The target is GDP-mannose pyrophosphatase from Bacteria, an enzyme that breaks down the sugar nucleotide GDP-mannose; the chain used here may be a single domain of it.

Target sequence: MSEGDILKREPIYQGKVIEVAVESVELPDGSQVELEMVRHPGGAAAVALDEQERVCLLRQFRHAARGWIWELPAGRLDPGETPLSTARRELAEEAGLQADDWIDLGSLYSSPGIFNEVIHLWLGRGLTELPHAHEHGEVIEIHWMPLSQALDWCDDGTIRDGKTLVGLYRAGAYLRSQAEMLSEDPGC

The binder is a small helical protein of 67 residues.

Starting binder sequence: SSSEEEDAEVERKLAMLIEVIRASGLSPKKFNLPYVRKKLRRARGNPDAMARVVAEVLHAIKRVAAQ

Structure prediction before any mutation:
């Protein structure tokens, strides 16, 4: 199977974060198409889970959503950052937390029909509050809730942010898998 | 066949994980090995998926060993 080749790239807009272009490409079946493409450096998000299996969520105003939505701590990769270091930094900056143990929950494409953004997901355990955590004012609120409640909110549509849905569902799946890996009668 | 090679990979990974369990001072009986094999089989032929399953099992071993 051949990968698509970029035959021509016509830049349209160069922003501080994104680049927009029209790309003429040859698809694996040999067809040629013009695509409107958005390029982004990618991002990382942290599912921070405490010893009582409560998760840290942000209530955050998003102009693109025209309202307040529930999100994991997250942000874009800075130049030279790995996805893990991004997740650490964003957890510290947005939630005032650090984690001792990090589990890779994989990644997702946000909207691959037009957008090359990859969001990397990490589960953070062994949480410590950082001293003098910055308050984010009225545009970011920090909330804690049981992971089971957060998953119910995923199921009922209260949580609508894609990276947050995937991160929470994958964290739940990881915990279930960890439990399933143990024998029911471990003393036997 | 490639299916036979993929099945052999599963058993090799499972055997390696059992050796890690023992090296950690644990009995393999503490683990649901049929479940672990099932997860490995679902990942066969996919190196990235296989690496993730192995990492999940290693995390479980580490967690049990730390109790």
């Amino acid at each position: 199977m051949s990968e698509g080749d970029i035959l021509k790239r016509e830049p349209i807009y160069q922003g501080k974060v994104i680049e927009v272009a029209v790309e003429s490409v040859e698809l694996p079946d040999g067809s040629q198409v013009e695509l409107e493409m958005v390029r982004h450096p990618g991002g990382a998000a942290a599912v921070a889970l405490d010893e009582q299996e409560r998760v840290c969520l942000l209530r955050q105003f998003r102009h693109a959503a025209r309202g307040w939505i529930w999100e994991l701590p997250a942000g874009r990769l800075d130049p030279g950052e790995t996805p893990l270091s991004t997740a650490r930094r964003e957890l510290a900056e947005e939630a005032g937390l650090q984690a001792d143990d990090w589990i890779d929950l994989g990644s997702l494409y946000s909207s691959p029909g037009i957008f090359n953004e990859v969001i990397h997901l990490w589960l953070g355990r062994g949480l410590t509050e950082l001293p003098h955590a910055h308050e984010h004012g009225e545009v970011i609120e920090i909330h804690w809730m049981p992971l089971s409640q957060a998953l119910d909110w995923c199921d009922d549509g209260t949580i609508r942010d894609g990276k947050t849905l995937v991160g929470l569902y994958r964290a739940g799946a990881y915990l279930r898998s960890q439990a399933e890996m143990l024998s029911e009668d471990p003393g036997c | 066949s490639s299916s036979e090679e993929e099945d052999a990979e599963v058993e090799r990974k499972l055997a390696m994980l059992i050796e890690v369990i023992r090296a950690s001072g644990l009995s393999p009986k503490k683990f649901n090995l049929p479940y672990v094999r099932k997860k490995l089989r679902r990942a066969r032929g996919n190196p990235d998926a296989m690496a993730r399953v192995v990492a999940e099992v290693l995390h479980a071993i580490k967690r049990v060993a730390a109790q």

Every structure and every binding outcome described here came out of a model, and none was measured in a laboratory.

The site on the target combined a helix carrying Y174, S177, Q178, E180 and M181, the loop residues L182 and S183 just after it, and nearby strands contributing D101 to G106 and R125. It was a mixed surface: M181, L182, I103 and Y174 offered greasy or aromatic contact, while the serines, Q178, the acids and R125 offered polar or charged partners. In the starting model, the binder met it with a loop (K29 to N32), helix 2 (Y35, K39) and helix 3 (E56 to A60). F31 lay against L182; N32, Y35, V57 and A60 all touched M181; and H59 rested on I103. Each variant below was compared with the template, meaning the best design up to that point.

The first variant carried F31->S in the loop and V57->L on helix 3. It was predicted to impair binding severely, so the template stayed unchanged. In the template, F31 covered the target's L182 and V57 covered M181. The model found no reliable placement for the variant, so its contacts could not be compared. Replacing aromatic F31 with small, polar serine probably removed greasy contact, but the two mutations were not separated.

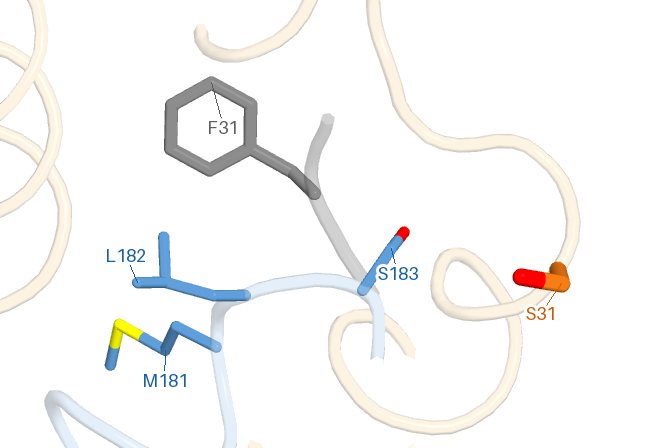
F31->S, laid onto the earlier design's pose, near target residues M181, L182 and S183; the old side chain is gray, the new one orange and the target's residues blue. Dashes in these pictures mark polar contacts in a single prediction; the text counts only contacts that most of the models share.

The single mutation A60->L, on helix 3, was predicted to improve binding, and this variant became the template. A60 had touched M181, and its backbone had hydrogen-bonded to Q178. L60 reached Q178, M181 and L182, while the binder's V36 and K39 also came to rest on M181. The larger greasy side chain likely suited this largely greasy patch better.

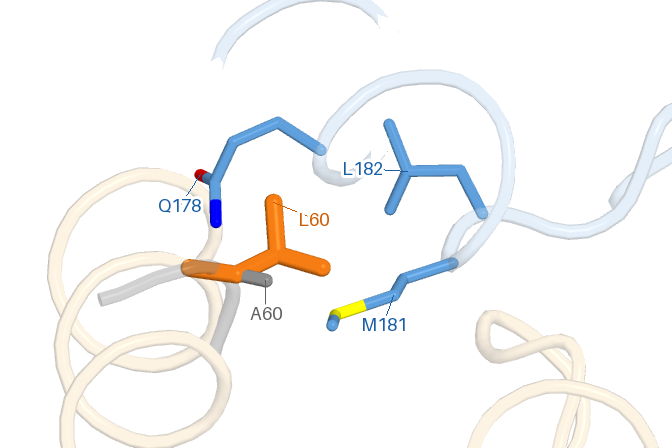
A60->L on helix 3, with target residues Q178, M181 and L182.

In R63->E, a positive side chain on helix 3 became a negative one. The variant ranked about level with the template, which was kept. R63 had sat near the target's R125, like charge beside like. E63 formed a salt bridge with R125 but now lay close to the acidic D101, and K39 lost its contact with M181. The new attraction was perhaps offset by the new repulsion.

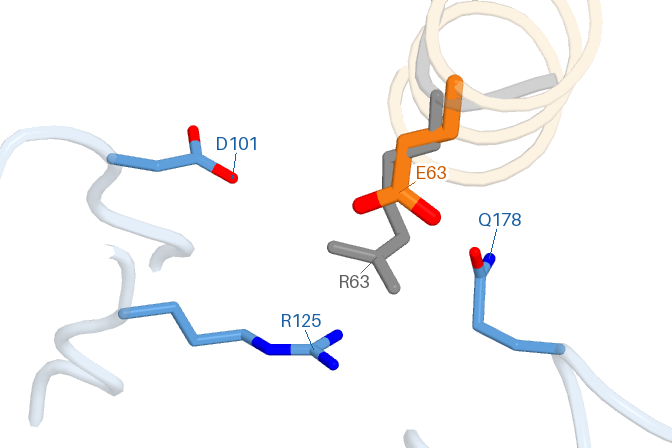
R63->E, with target residues D101, R125 and Q178.

The mutation F31->V was tested alone, and the modelled interaction got weaker; the template stood. F31 had covered L182, and its backbone had bonded to S183. V31 made only slight contact with M181, and the backbone bond from K29 to S183 also disappeared. Valine is smaller and not aromatic, which probably left L182 poorly covered.

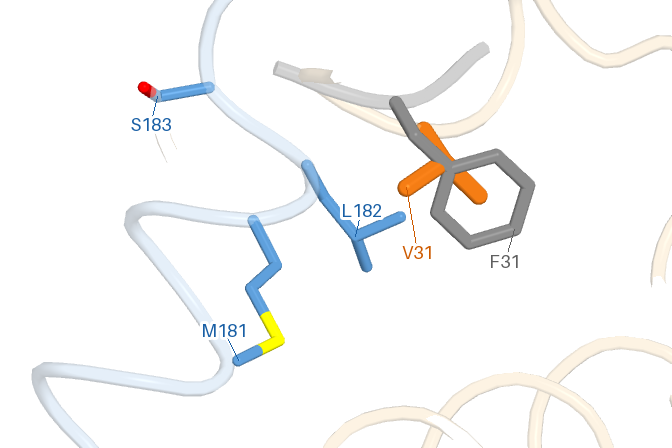
F31->V in the binder's loop, with target residues M181, L182 and S183.

K39->D replaced a long, positive side chain on helix 2 with a short, negative one. The variant ranked lower than the template and was not carried forward. K39 had hydrogen-bonded to S177 and lain against M181; D39 only grazed both. The shorter side chain likely could not maintain either contact.

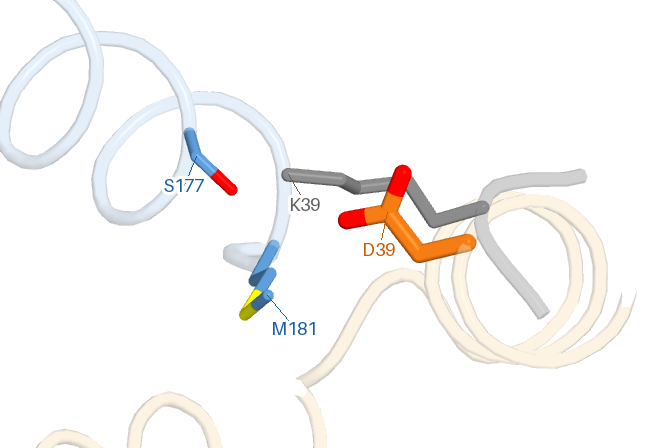
K39->D on helix 2, with target residues S177 and M181.

Another variant paired K30->S in the loop with H59->V on helix 3. The modelled interface deteriorated, and the template was retained. Residue 30 kept its backbone-to-backbone bond with S183 despite the mutation. At position 59, however, the contact with I103 was lost, and V59 made only faint contact with Y174. Losing the larger, aromatic histidine may have mattered, though K30->S cannot be ruled out as a contributor.

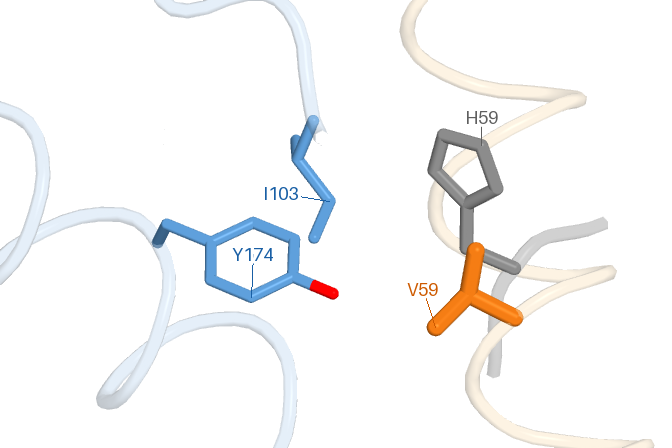
H59->V on helix 3, with target residues I103 and Y174.

Y35->A and L60->Q came together, one on each of the two helices. The combination was predicted to be highly damaging, leaving the template in place. Y35 had covered E180 and M181, whereas A35 scarcely met E180. Q60 gained a side-chain hydrogen bond to the backbone of Q178 and still touched Q178 and L182, but lost M181. Both changes reduced cover over M181, a likely cost that one polar bond did not repay.

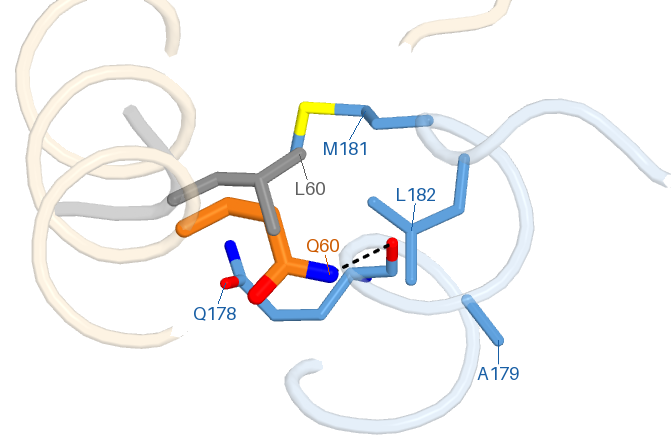
L60->Q, with target residues Q178, A179, M181 and L182.

The pair L60->R and R63->L moved a positive charge from one helix 3 position to another. Predicted binding fell far below the template's, so neither mutation was kept. R60 still touched Q178, M181 and L182 and even bonded to the backbone of Q178; Y35 gained a bond to S177. Yet V36 and K39 both lost M181, and L63 hardly met the target. A charge placed among greasy contacts is a plausible cost, but L63 may have contributed.

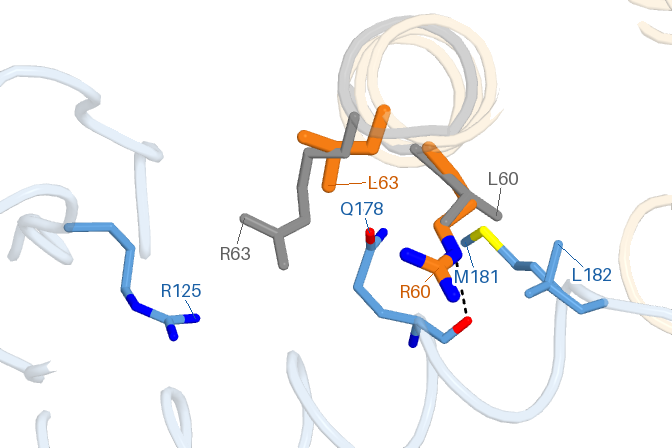
L60->R and R63->L, with target residues R125, Q178, M181 and L182.

F31->Y and L60->A were then combined. The variant ranked much lower than the template, which remained in use. Y31 still covered L182, but its backbone bond to S183 was gone, as was K29's. A60 barely reached Q178 and M181, and V36 lost M181, although V64 newly touched L182. The smaller residue at 60 probably gave up greasy contact; the share owed to F31->Y is unknown.

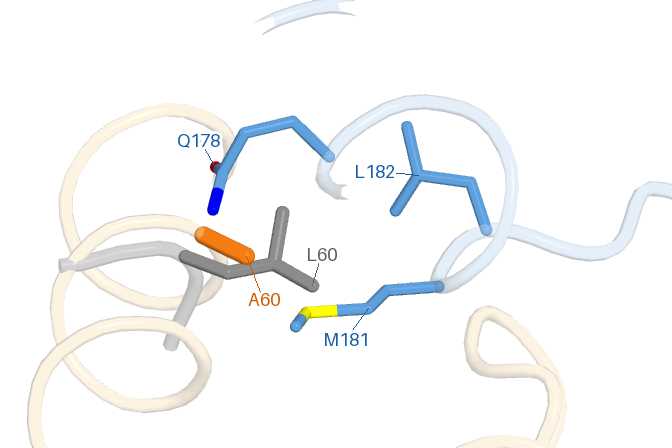
L60->A, with target residues Q178, M181 and L182.

On helix 3, E56->D shortened an acidic side chain while L60->Y introduced an aromatic ring. Together they were predicted to impair binding greatly, and the template did not change. E56 had touched Y174, with its backbone bonded to Q178, and L60 had covered Q178, M181 and L182. With no dependable placement for the variant, the contacts do not explain the result or show which mutation was responsible.

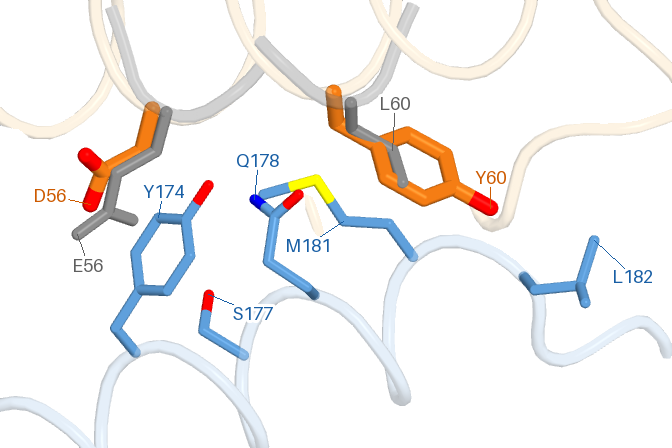
E56->D and L60->Y, with target residues Y174, S177, Q178, M181 and L182.

L60->V, made alone, exchanged one greasy side chain for a smaller one. The variant was predicted to bind less well than the template, which was kept. V60 still touched Q178, M181 and L182, Y35 gained a bond to S177, and V64 met L182; K39, however, moved off M181. Valine's smaller size may have filled the patch less well, though the contact list shows little difference at position 60 itself.

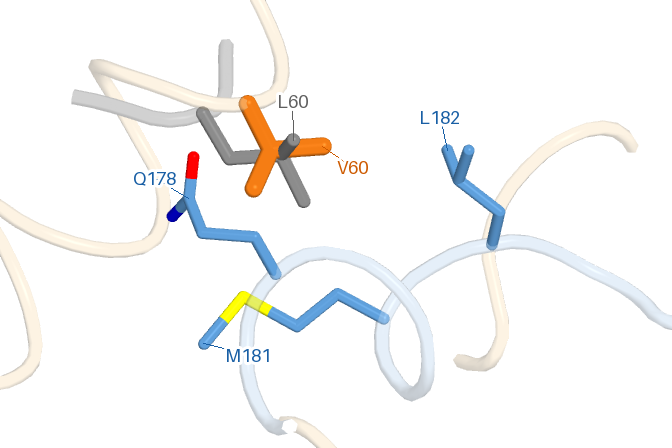
L60->V, with target residues Q178, M181 and L182.

Two neighbouring loop residues were altered in F31->R with N32->V. The modelled interaction got weaker, and the template held. The binder settled in a different pose, with R31 and V32 both against M181. R31 no longer covered L182, and N32's hydrogen bonds to E180 and M181 were lost. Replacing polar N32 with valine removed a side chain able to hydrogen-bond, a probable part of the loss, but the two effects cannot be divided.

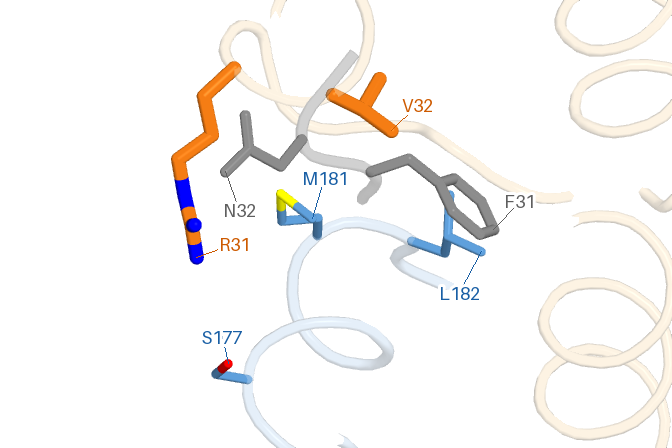
N32->V and F31->R, with the old binder laid onto the new pose, near target residues S177, M181 and L182.

K30->L in the loop was joined by Y35->R on helix 2. The pair was predicted to be severely damaging, and the template was left as it was. K30 had shared a backbone bond with S183, and Y35 had covered E180 and M181. The model could not place the variant dependably, so the contacts offer no explanation and neither mutation can be singled out.

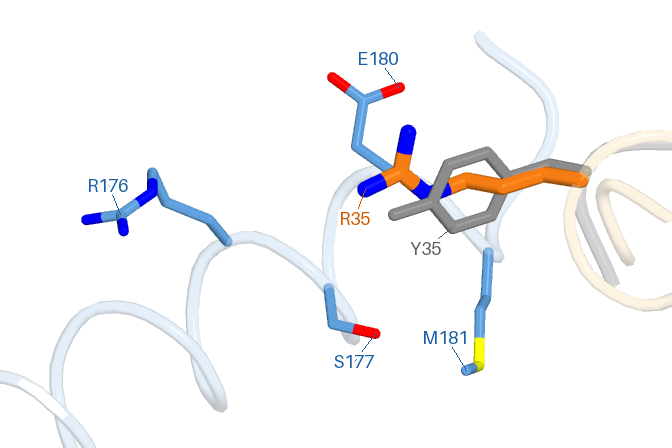
Y35->R, laid onto the earlier design's pose, near target residues R176, S177, E180 and M181.

With K29->A in the loop and H59->R on helix 3, the variant was predicted to be tolerated, performing about as well as the template without replacing it. A29 kept the backbone bond to S183. R59 stayed against I103 and added a salt bridge with D101 and a side-chain bond to the backbone of W102. The contacts do not show why these additions brought no predicted gain.

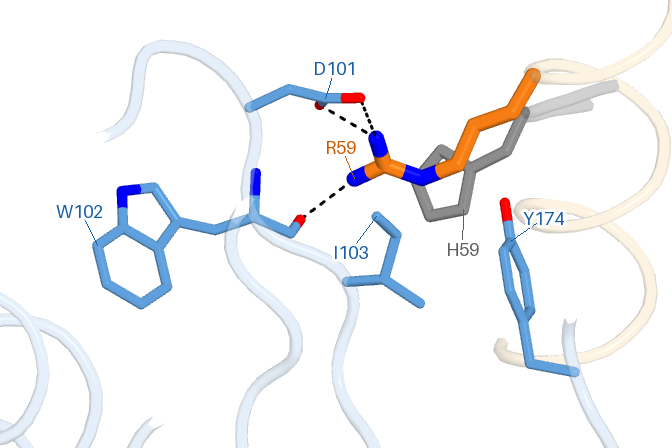
H59->R, with target residues D101, W102, I103 and Y174.

A55->G and E56->H were neighbouring mutations on helix 3. The modelled interface improved, and the variant became the new template. Residue 55 had no steady target contact before or after. H56 kept Y174 and the backbone bond to Q178, then added I103 and a side-chain bond to the backbone of D104. R52 now met D104 and G106, and H59 bonded to the backbone of W102, while K39 lost its bond to S177. Histidine's aromatic ring likely suited Y174 and I103, although A55->G was not tested separately.

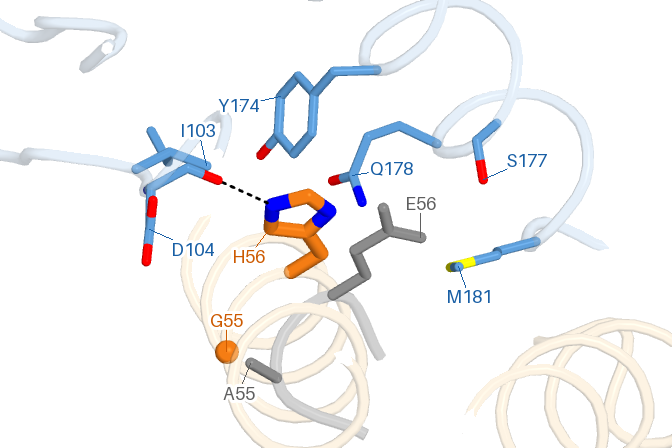
E56->H and A55->G, with target residues I103, D104, Y174, S177, Q178 and M181.

R63->V exchanged a charged side chain for a greasy one. The variant was predicted to bind far less well than the template, which was retained. V63 had no steady contact, the pose shifted, H59 lost its bond to W102, and L60 lost Q178. Since R63->E had been tolerated in the earlier template, a charged side chain may suit this position better than a greasy one.

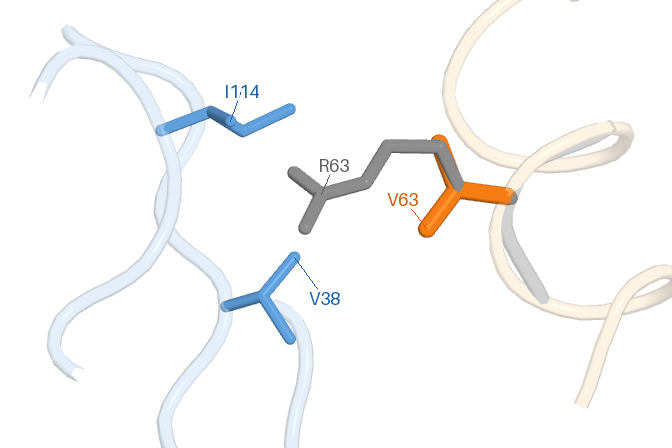
R63->V, with the old binder laid onto the new pose, near target residues V38 and I114.

K29->S, a single loop mutation, was predicted to be highly damaging, and the template was unchanged. K29 had made only slight contact with S183 in this template, and the variant had no trustworthy placement. The contacts therefore do not explain so large a drop, particularly as K29->A had been tolerated alongside H59->R.

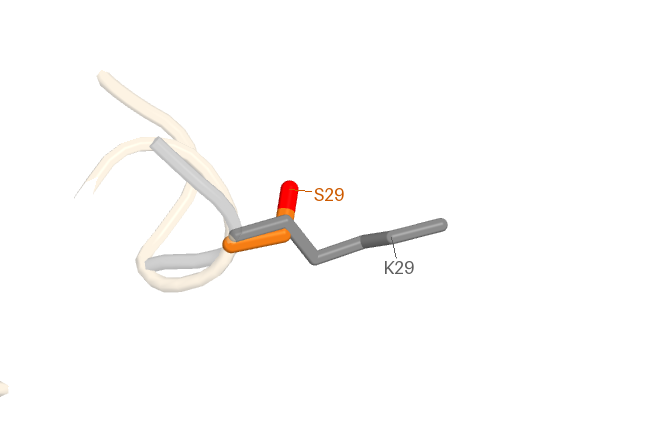
K29->S in the binder's loop, laid onto the earlier design's pose, with no target residue close enough to be drawn.

K30->Q in the loop was combined with R42->A on helix 2. The variant ranked higher than the template and took its place. Q30 kept the backbone-to-backbone bond with S183 and gained another bond from its backbone to that residue. Residue 42 had no steady target contact in either model, and K39 moved off M181. The added bond may have helped, but the contribution of R42->A is unresolved.

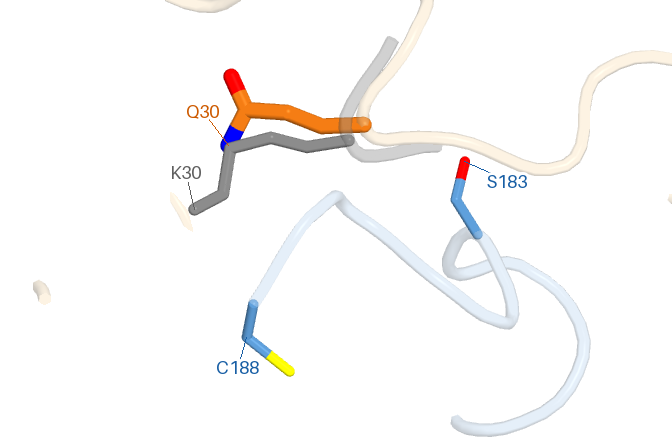
K30->Q, with target residues S183 and C188.

That last variant was the best design overall, and its predicted binding was far better than that of the starting design. It carried A60->L, A55->G, E56->H, K30->Q and R42->A.

Final binder sequence: SSSEEEDAEVERKLAMLIEVIRASGLSPKQFNLPYVRKKLRAARGNPDAMARVVGHVLHLIKRVAAQ

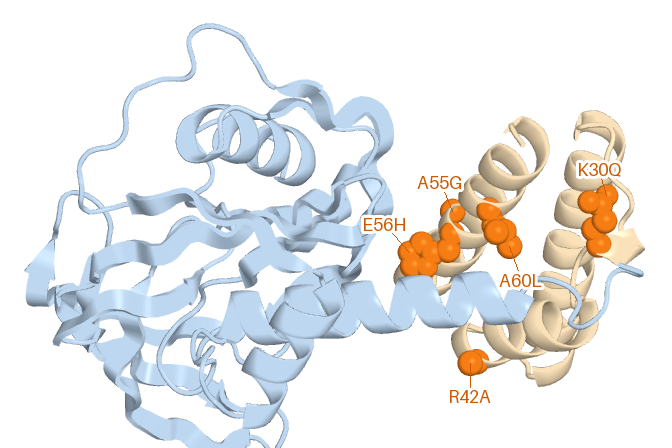
The whole final complex, with the target pale blue, the binder pale orange and the side chains that differ from the start shown as orange spheres.

For this target, the predictions favor a greasy centre framed by polar contacts. Position 60, facing Q178, M181 and L182, favored leucine: alanine and valine ranked lower, and glutamine, arginine and tyrosine appeared only in poor combinations. Position 31 favored phenylalanine over L182; valine alone was worse, and serine, tyrosine and arginine did poorly alongside other mutations. Y35 seems worth keeping over E180 and M181, though both of its replacements were tested in pairs.

Around that centre, N32 is best kept for its hydrogen bonds to E180 and M181, with the caution that its only replacement came with F31->R. At 39, the predictions favor long, positive lysine over short, negative aspartate. Histidine at 56 looks promising beside I103, Y174 and D104, and a side chain that covers I103 seems useful at 59, where histidine and arginine both did so. At 63, charge appears safer than a greasy side chain. The loop's backbone bonds to S183 are worth preserving: glutamine at 30 was compatible with them, while serine at 29 is best avoided, for reasons the contacts leave open.